The binder covered a patch of helices and loops on the SMI1-KNR4 cell-wall protein of Marininema halotolerans, where hydrophobic side chains lay among charged ones.

Target sequence: MSKQEMIVQMMRDYAVKGEDYFDPMPESKLKEAEALLEVNFPDSYKWYIQNYGHGGLEGVEILGIAQIAMPVVETTIDYRQYGLPQQYIVIEDCGEYVYCLDTSRMENEECPIINWAIWEPIPIDEFDDFYSFLIDRFQGTIDNMDDDDEL

Starting nanobody: QVQLVESGGGLVQAGGSLRLSCAASGFTFSIYAMGWYRQAPGKEREFVAAIGWDGELAYYADSVKGRFTISRDNAKNTVYLQMNSLKPEDTAVYYCAVILFSSDTTYVNGMYWGQGTQVTVSS

Backbone model:
């Protein structure tokens, strides 16, 4: 099963109808976001936005594009005011740190995911690509759903 | 500093029109959705209209559909509300807001409110 197929199955199995709402976004909106941020997105992230737009499973909000807003653009531009490098694109804001695409290291239309924080002098490489990041984040929240049911 | 300054309110007879303006500064206006909200005395603040960052999509409360038009001019950092066919129930303080999106629908509400502009519609 490909990583993309795994993500599709996780979304089908664990997204809550009526609570988790996803709007696919056209390529033209992706190109607009890329132009505003002055980067090229990896193919995996483009695929996610085109199929889901913004958000994810409970507790995992993947910053993307919605009908009237571009959270990935808004959040990335905001963090640039606090020293975020131009090539880093914020895809999840965890409060004390953010997960970013490092678009300066594109290979085969994919790039690594790093952990960045305002007070950290060196970013931390965490995942080889967006699919690996997303699977790990979704599996973590799925595991917590099962734990909440044990008692 | 995010600043939103509303203007264009006033007293108007029922059936009349007003145009509200909101001048924005202190942020990158052209990448955010913007909205108008209103609050009548003794009532909760309620949504009126929202417009996307590029001005292509707009949403309206059912009570104002067909009468109000939201628009924006990104070159002037300004959002507008054209209000036609005004009714006494439209009487309220009107607020401009930046709309900050999140996956929790409670965070789609407006942020960074202005001081508001009074609209009074007489019978």
């Amino acid at each position: 099963m490909s990583k993309q197929e795994m993500i599709v199955q996780m979304m089908r199995d664990y997204a809550v109808k009526g609570e988790d709402y996803f709007d696919p976004m056209p390529e033209s909106k992706l190109k607009e976001a890329e132009a505003l941020l002055e980067v090229n997105f990896p193919d995996s992230y483009k695929w996610y936005i085109q199929n889901y737009g913004h958000g994810g499973l409970e507790g995992v909000e993947i910053l993307g594009i919605a009908q009237i807003a571009m959270p990935v653009v808004e959040t990335t531009i905001d963090y640039r005011q606090y020293g975020l490098p131009q090539q880093y694109i914020v895809i999840e804001d965890c409060g004390e740190y953010v997960y970013c695409l490092d678009t300066s290291r594109m290979e085969n239309e994919e790039c690594p995911i790093i952990n960045w924080a305002i007070w950290e002098p060196i970013p931390i490489d965490e995942f080889d690509d967006f699919y690996s990041f997303l699977i790990d984040r979704f599996q973590g929240t799925i595991d917590n759903m099962d734990d909440d049911d044990e008692l | 500093q995010v600043q939103l300054v509303e203007s264009g309110g006033g007293l108007v007879q029922a059936g009349g029109s007003l145009r509200l303006s909101c001048a924005a500064s202190g942020f990158t206006f052209s990448i955010y959705a913007m909205g108008w909200y209103r609050q009548a005395p003794g009532k909760e603040r309620e949504f009126v209209a929202a417009i996307g960052w590029d001005g292509e999509l707009a949403y309206y409360a059912d009570s104002v559909k067909g009468r109000f038009t939201i628009s924006r001019d990104n070159a002037k950092n300004t959002v507008y509300l054209q209000m036609n066919s005004l009714k006494p129930e439209d009487t309220a303080v009107y607020y401009c807001a930046v709309i900050l999106f999140s996956s929790d629908t409670t965070y789609v509400n407006g942020m960074y409110w202005g001081q508001g502009t009074q609209v009074t519609v007489s019978s």

The nanobody's three binding loops, CDR1 to CDR3, met this surface around the target's Ile68, which was flanked by Gln67, Ala69, Met70 and Pro71. Nearby, the target offered charges at Lys29, Glu32, Glu61 and Glu74. Numbering is sequential along each chain, without an antibody scheme. All structures and binding effects here were computed, and none was measured. Each variant was built from and compared with the best design so far, called the working design.

## Variant 1: CDR2

Trp53Tyr and Leu57Ala came first. The binder's Trp53 had rested on target Lys29, Glu32 and Ile68 through Met70, hydrogen-bonding to Glu32, while Leu57 had touched target Gln67. With these replacements, predicted affinity held about level, and the working design stayed. Tyr53 kept most of the packing and hydrogen-bonded to both charged residues, but Ala57 only grazed the target. Gains and losses may have cancelled.

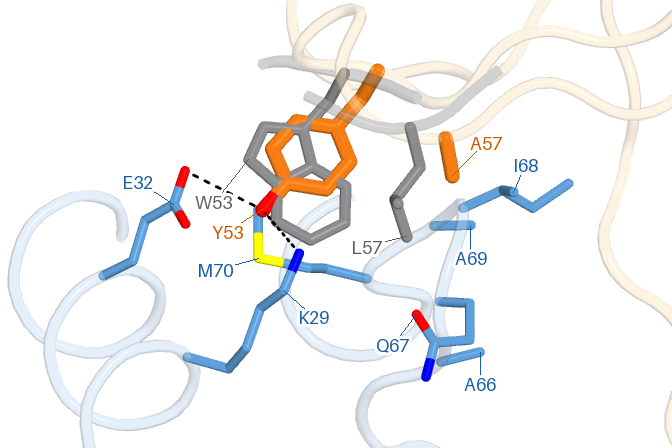
Trp53Tyr and Leu57Ala near target Lys29, Glu32 and Ile68, with old side chains gray, new ones orange and target residues blue. In every panel, a dashed line is a polar contact in that particular model; the discussion ignores those that don't recur across predictions.

## Variant 2: all three loops

Ile31Tyr, Tyr59Trp and Ser102Val each added bulk. The binder's Ile31 had lain against target Leu36, Val73 and Ile77, Tyr59 against target Ile68, and Ser102 only lightly against target His54 and Glu61. In terms of predicted binding, this was a long step backward. No reliable placement emerged, so crowding was only a possible explanation.

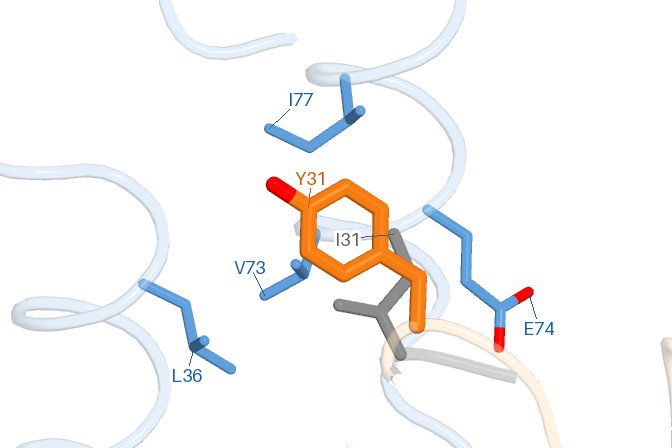
Ile31Tyr, overlaid on the working design's pose, beside target Leu36, Val73 and Ile77.

## Variant 3: CDR2 and CDR3

Asp54Phe and Ser103Ala removed two polar side chains. The binder's Asp54 had formed a salt bridge with target Lys29, close to the like-charged Glu32, and Ser103 had made a backbone hydrogen bond with target Glu61. For this binder, the pair severely hindered modelled binding. The complex could not be modelled with confidence. Phenylalanine may have suited those charged surroundings poorly.

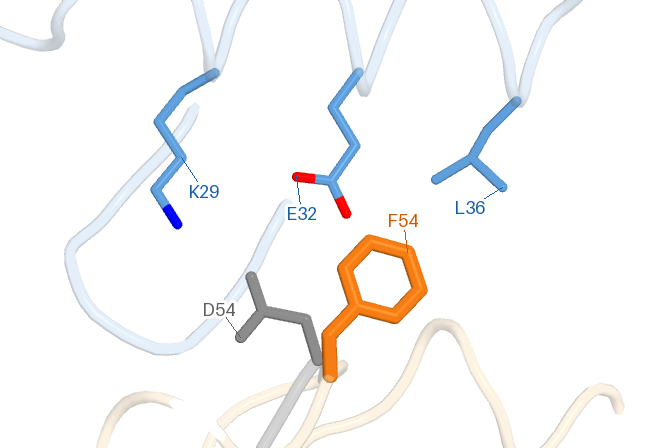
Asp54Phe, overlaid on the working design's pose, near target Lys29 and Glu32.

## Variant 4: CDR2

Leu57Ile and Tyr59Leu changed the binder residues touching target Gln67 and Ile68, respectively. Set against the working design, the variant was predicted to bind better, and both replacements were carried forward. Ile57 now reached Ile68 as well as Gln67, while Leu59 still met Ile68. Two aliphatic side chains plausibly fitted well around that hydrophobic residue, although their contributions were not separated.

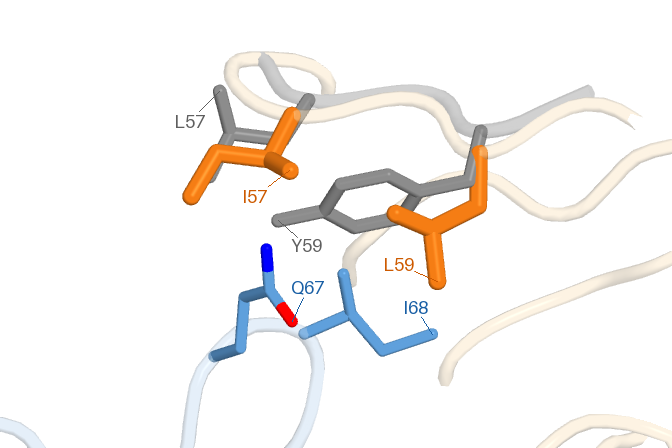
Leu57Ile and Tyr59Leu beside target Gln67 and Ile68.

## Variant 5: CDR1 and CDR3

Ile31Asn, Tyr32Phe and Tyr107Met came together. The binder's Ile31 had covered target Leu36, Val73 and Ile77, while Tyr32 and Tyr107 had leaned on target Glu74 and Ile68, respectively. Their effect was to lower expected affinity sharply, and the binding position became uncertain. A polar amide facing three hydrophobic side chains was one plausible cost, and the loss of two tyrosine hydroxyls another.

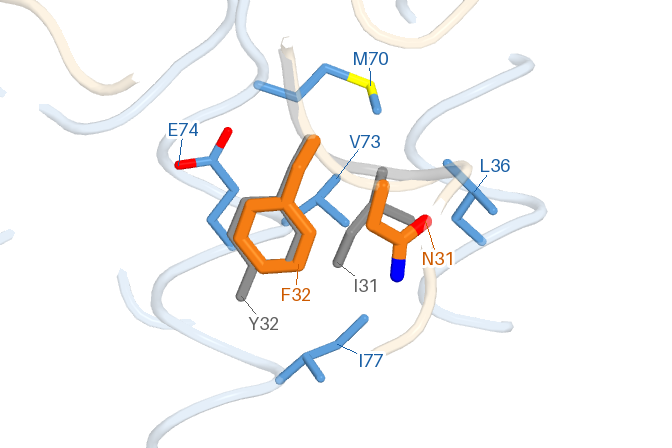
Ile31Asn and Tyr32Phe, overlaid on the working design's pose, near target Leu36, Val73, Glu74 and Ile77.

## Variant 6: CDR2

Ala50Pro and Leu59Phe both faced target Ile68, which the binder's Ala50 had brushed and Leu59 had pressed against. When they went in, computed affinity stayed about the same, and neither was kept. Pro50 settled onto Ile68, and binder Glu56 gained contacts with Gln67 and Ile68. However, Phe59 made no lasting contact, Ile57 lost its packing, and binder Asp54 lost its salt bridge. The loop appeared to have traded one set of contacts for another.

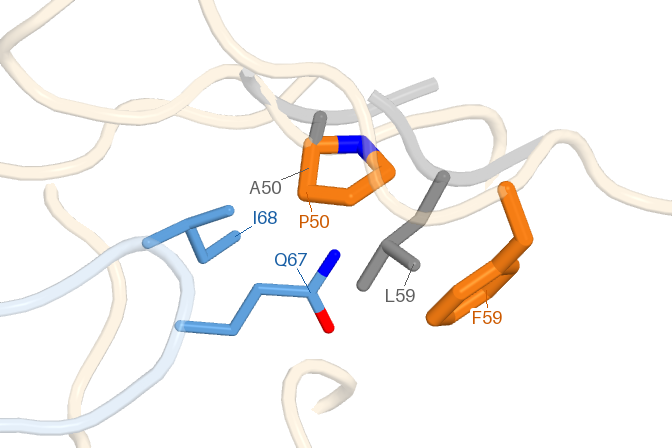
Ala50Pro and Leu59Phe near target Gln67 and Ile68.

## Variant 7: CDR1 and CDR2

Tyr32Asn and Ile57Phe replaced the binder's contact with target Glu74 and one with target Gln67 and Ile68. For predicted binding, this was a major setback, with no trustworthy arrangement of the two chains. Asparagine may have been too short to cover Glu74, or phenylalanine too bulky beside Ile68.

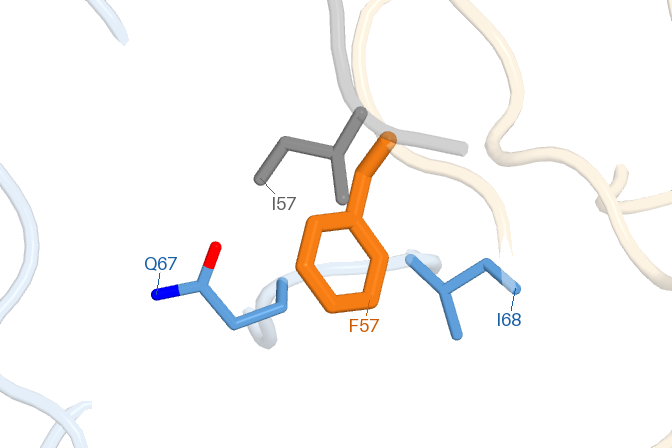
Ile57Phe beside target Gln67 and Ile68.

## Variant 8: all three loops

Tyr32Phe, Asp54Asn and Phe101Leu were chemically conservative. The binder's Tyr32 had touched target Glu74, Asp54 had paired with target Lys29, and Phe101 had spanned target His54, Ala66, Ala69 and Pro71. In this binder, the trio greatly impaired modelled binding and left its placement unresolved. A hydroxyl, a charge and an aromatic ring had gone at once, and any of them might have mattered.

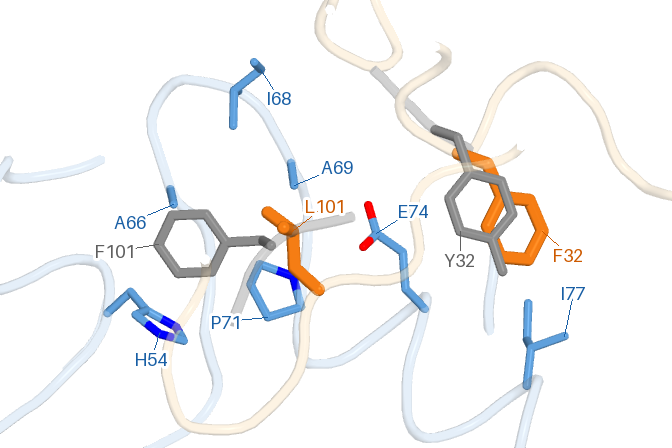
Phe101Leu and Tyr32Phe near target His54, Ala66, Pro71 and Glu74.

## Variant 9: CDR1

Tyr32Leu and Ala33Ile altered binder neighbors that had touched target Glu74 and Ile68, respectively. Relative to the working design, the prediction came out much worse, without a dependable bound structure. Position 33 may have lacked room for a branched side chain, though the loss of the tyrosine could also have been responsible.

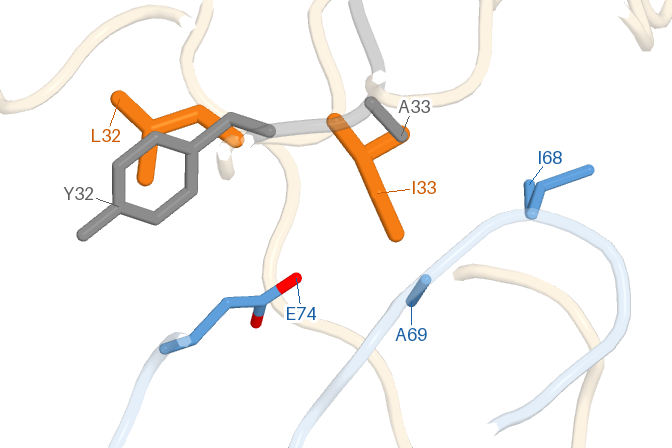
Ala33Ile and Tyr32Leu near target Ile68, Ala69 and Glu74.

## Variant 10: CDR1 and CDR3

Tyr32His and Phe101Gln replaced the binder's rings on target Glu74 and on target His54, Ala66, Ala69 and Pro71. Their effect was to reduce predicted affinity. His32 still met Glu74, but Gln101 retained only Ala66 and Pro71. A flexible polar chain probably covered this largely nonpolar patch less well than a flat ring, although histidine may have shared the cost.

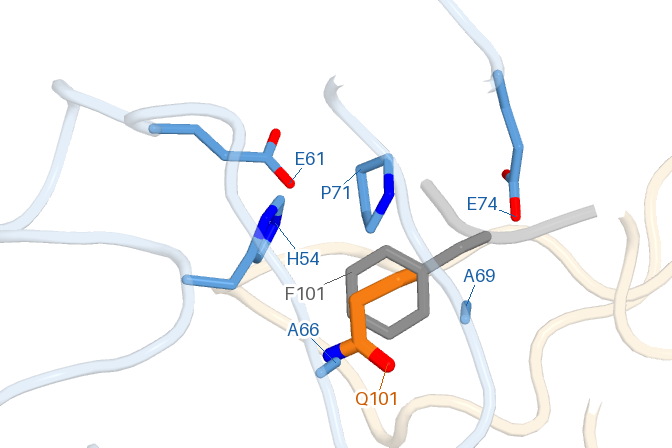
Phe101Gln among target His54, Ala66, Ala69 and Pro71.

## Variant 11: CDR1 and CDR2

Tyr32Met came with Glu56Asp. The binder's Tyr32 had rested on target Glu74, and Glu56 had formed a salt bridge with target Lys29. Once both were introduced, expected affinity fell. Met32 and Asp56 preserved those same interactions, so the contacts did not explain the decline.

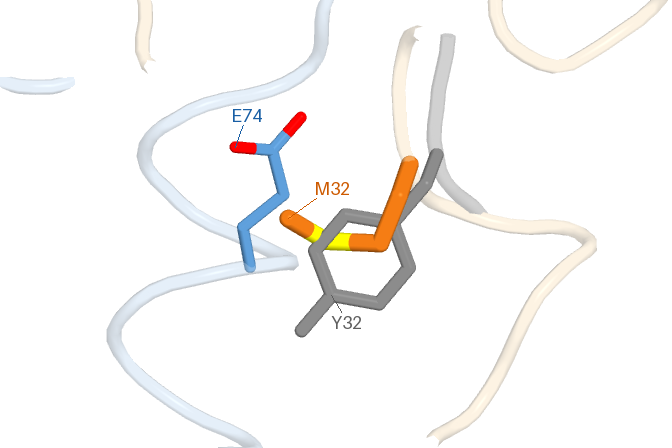
Tyr32Met beside target Glu74.

## Variant 12: CDR1

Tyr32Lys and Ala33Trp put a positive charge and a large ring where the binder had touched target Glu74 and Ile68. In terms of computed binding, this was a large step down, and no convincing complex formed in the model. Lysine might have complemented the acid, but any benefit was perhaps overwhelmed by tryptophan's bulk.

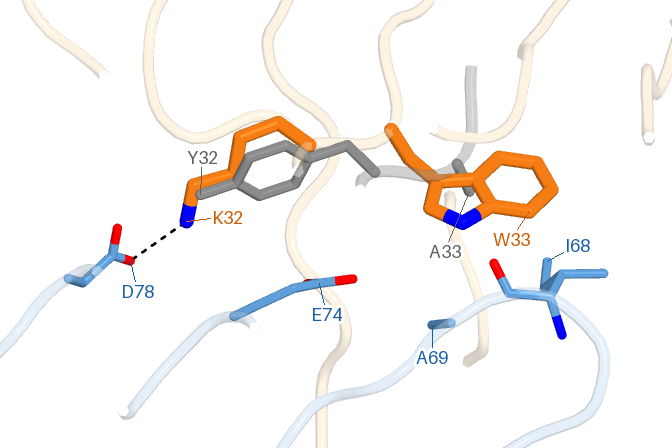
Ala33Trp and Tyr32Lys near target Ile68, Glu74 and Asp78.

## Variant 13: CDR2 and CDR3

Asp54Arg, Leu59Ala and Phe101Gln were combined. The binder's Asp54 had paired with target Lys29, Leu59 had met target Ile68, and Phe101 had covered the patch around target Pro71. For this binder, the combination badly weakened predicted binding and left its orientation in doubt. Reversing a charge beside Lys29 while giving up two hydrophobic side chains offered several possible causes.

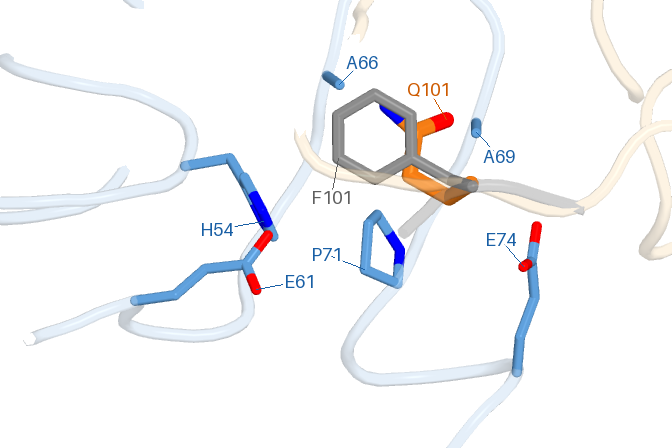
Phe101Gln, overlaid on the working design's pose, near target His54, Ala66 and Pro71.

## Variant 14: all three loops

Tyr32Phe, Asp54Phe and Ser102Ile each made the binder less polar. The old residues had respectively touched target Glu74, paired with target Lys29 and skimmed target Glu61. Compared with the working design, modelled binding was far poorer, with no secure placement. All three sites faced charged residues, which probably made poor partners for the new side chains.

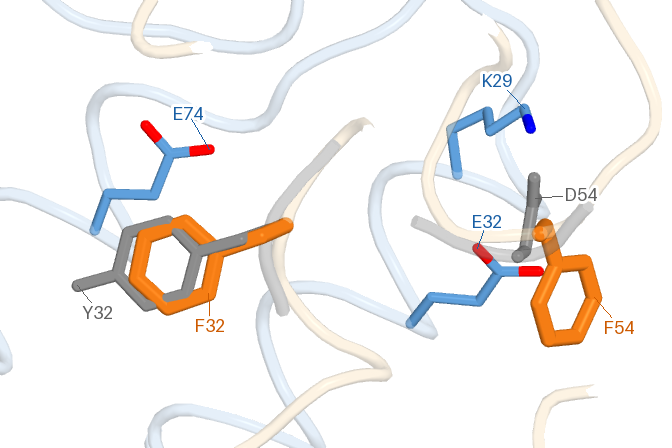
Asp54Phe and Tyr32Phe near target Lys29, Glu32 and Glu74.

## Variant 15: CDR1 and CDR2

Ile31Met and Gly52Trp changed the binder's contact with target Leu36, Val73 and Ile77, and a glycine that had just reached target Ile68. Together they cut expected affinity steeply, and the bound geometry could not be established. Tryptophan may not have fitted where there had been no side chain, but methionine was not tested alone.

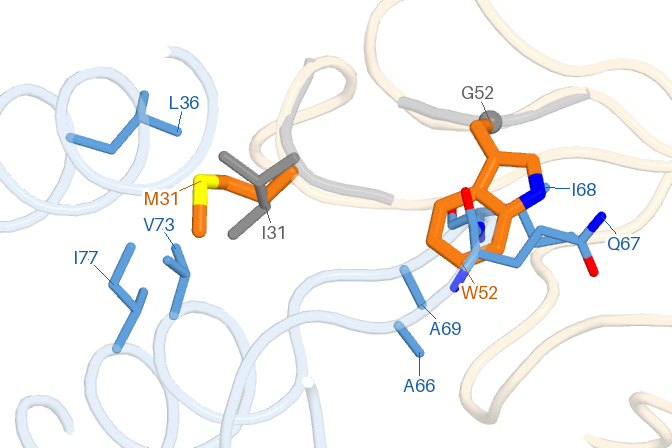
Ile31Met and Gly52Trp, overlaid on the working design's pose, near target Leu36, Ile68 and Ile77.

## Variant 16: CDR2 and CDR3

Ala50Pro was joined by Thr106Gly and Val108Thr. The binder's Ala50 had only brushed target Ile68, and neither Thr106 nor Val108 had held a consistent contact. With these in place, predicted affinity rose greatly, and all three were kept. Pro50 lay against Ile68, and binder Glu56 touched both Ile68 and Gln67, hydrogen-bonding to the latter. Binder Ala33 lost Ile68, Ile57 lost Gln67, and Asp54 lost its salt bridge.

Much of this rearrangement had occurred in variant 6 without a gain, so it did not by itself explain the result. Gly106 and Thr108 still stood clear of the target and may have helped shape CDR3. Alternatively, Phe59 may have masked a benefit of proline in the earlier variant.

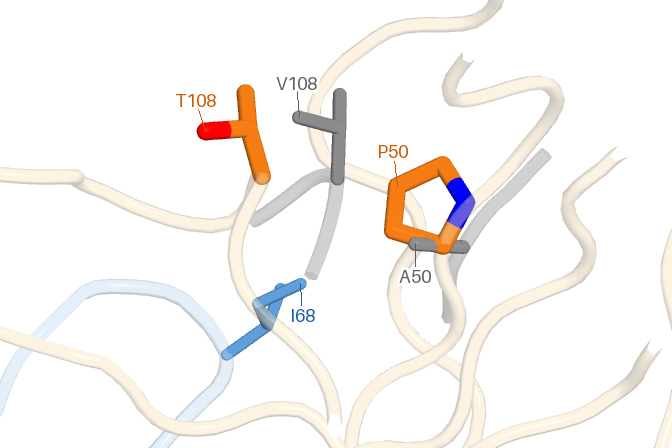
Ala50Pro and Val108Thr, shown with target Ile68.

## What the predictions favored

Variant 16 was the best design overall, with a confidently modelled interface and far better predicted binding than the start. It carried Ala50Pro, Leu57Ile, Tyr59Leu, Thr106Gly and Val108Thr.

Final sequence: QVQLVESGGGLVQAGGSLRLSCAASGFTFSIYAMGWYRQAPGKEREFVAPIGWDGEIALYADSVKGRFTISRDNAKNTVYLQMNSLKPEDTAVYYCAVILFSSDTGYTNGMYWGQGTQVTVSS

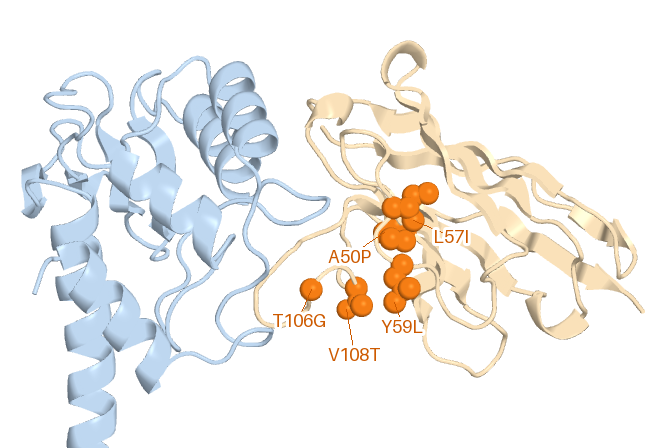
The final complex, with the target pale blue, the binder pale orange and side chains that differ from the start as orange spheres.

The predictions favored close packing around target Ile68, supplied in the end by binder Pro50, Trp53, Glu56, Ala58 and Tyr107. Aliphatic residues at binder positions 57 and 59 had improved predicted binding together, though neither remained a main contact. Elsewhere, the models favored hydrophobic Ile31 against target Leu36 and Ile77, aromatic Phe101 across target Phe22, His54, Ala66, Ala69 and Pro71, and a hydrogen-bonding aromatic at binder position 53.

The charged rim suited polar partners. Binder Glu56 paired with target Lys29, Ser103 hydrogen-bonded to target Glu61, and Tyr32 lay on target Glu74 while hydrogen-bonding to Asp78.

The predictions argued against bulk at binder positions 33 and 52, nonpolar side chains facing the charged rim, and replacing Ile31, Tyr32, Asp54 or Phe101. Because every variant combined replacements, these cautions applied more firmly to the combinations than to any single position.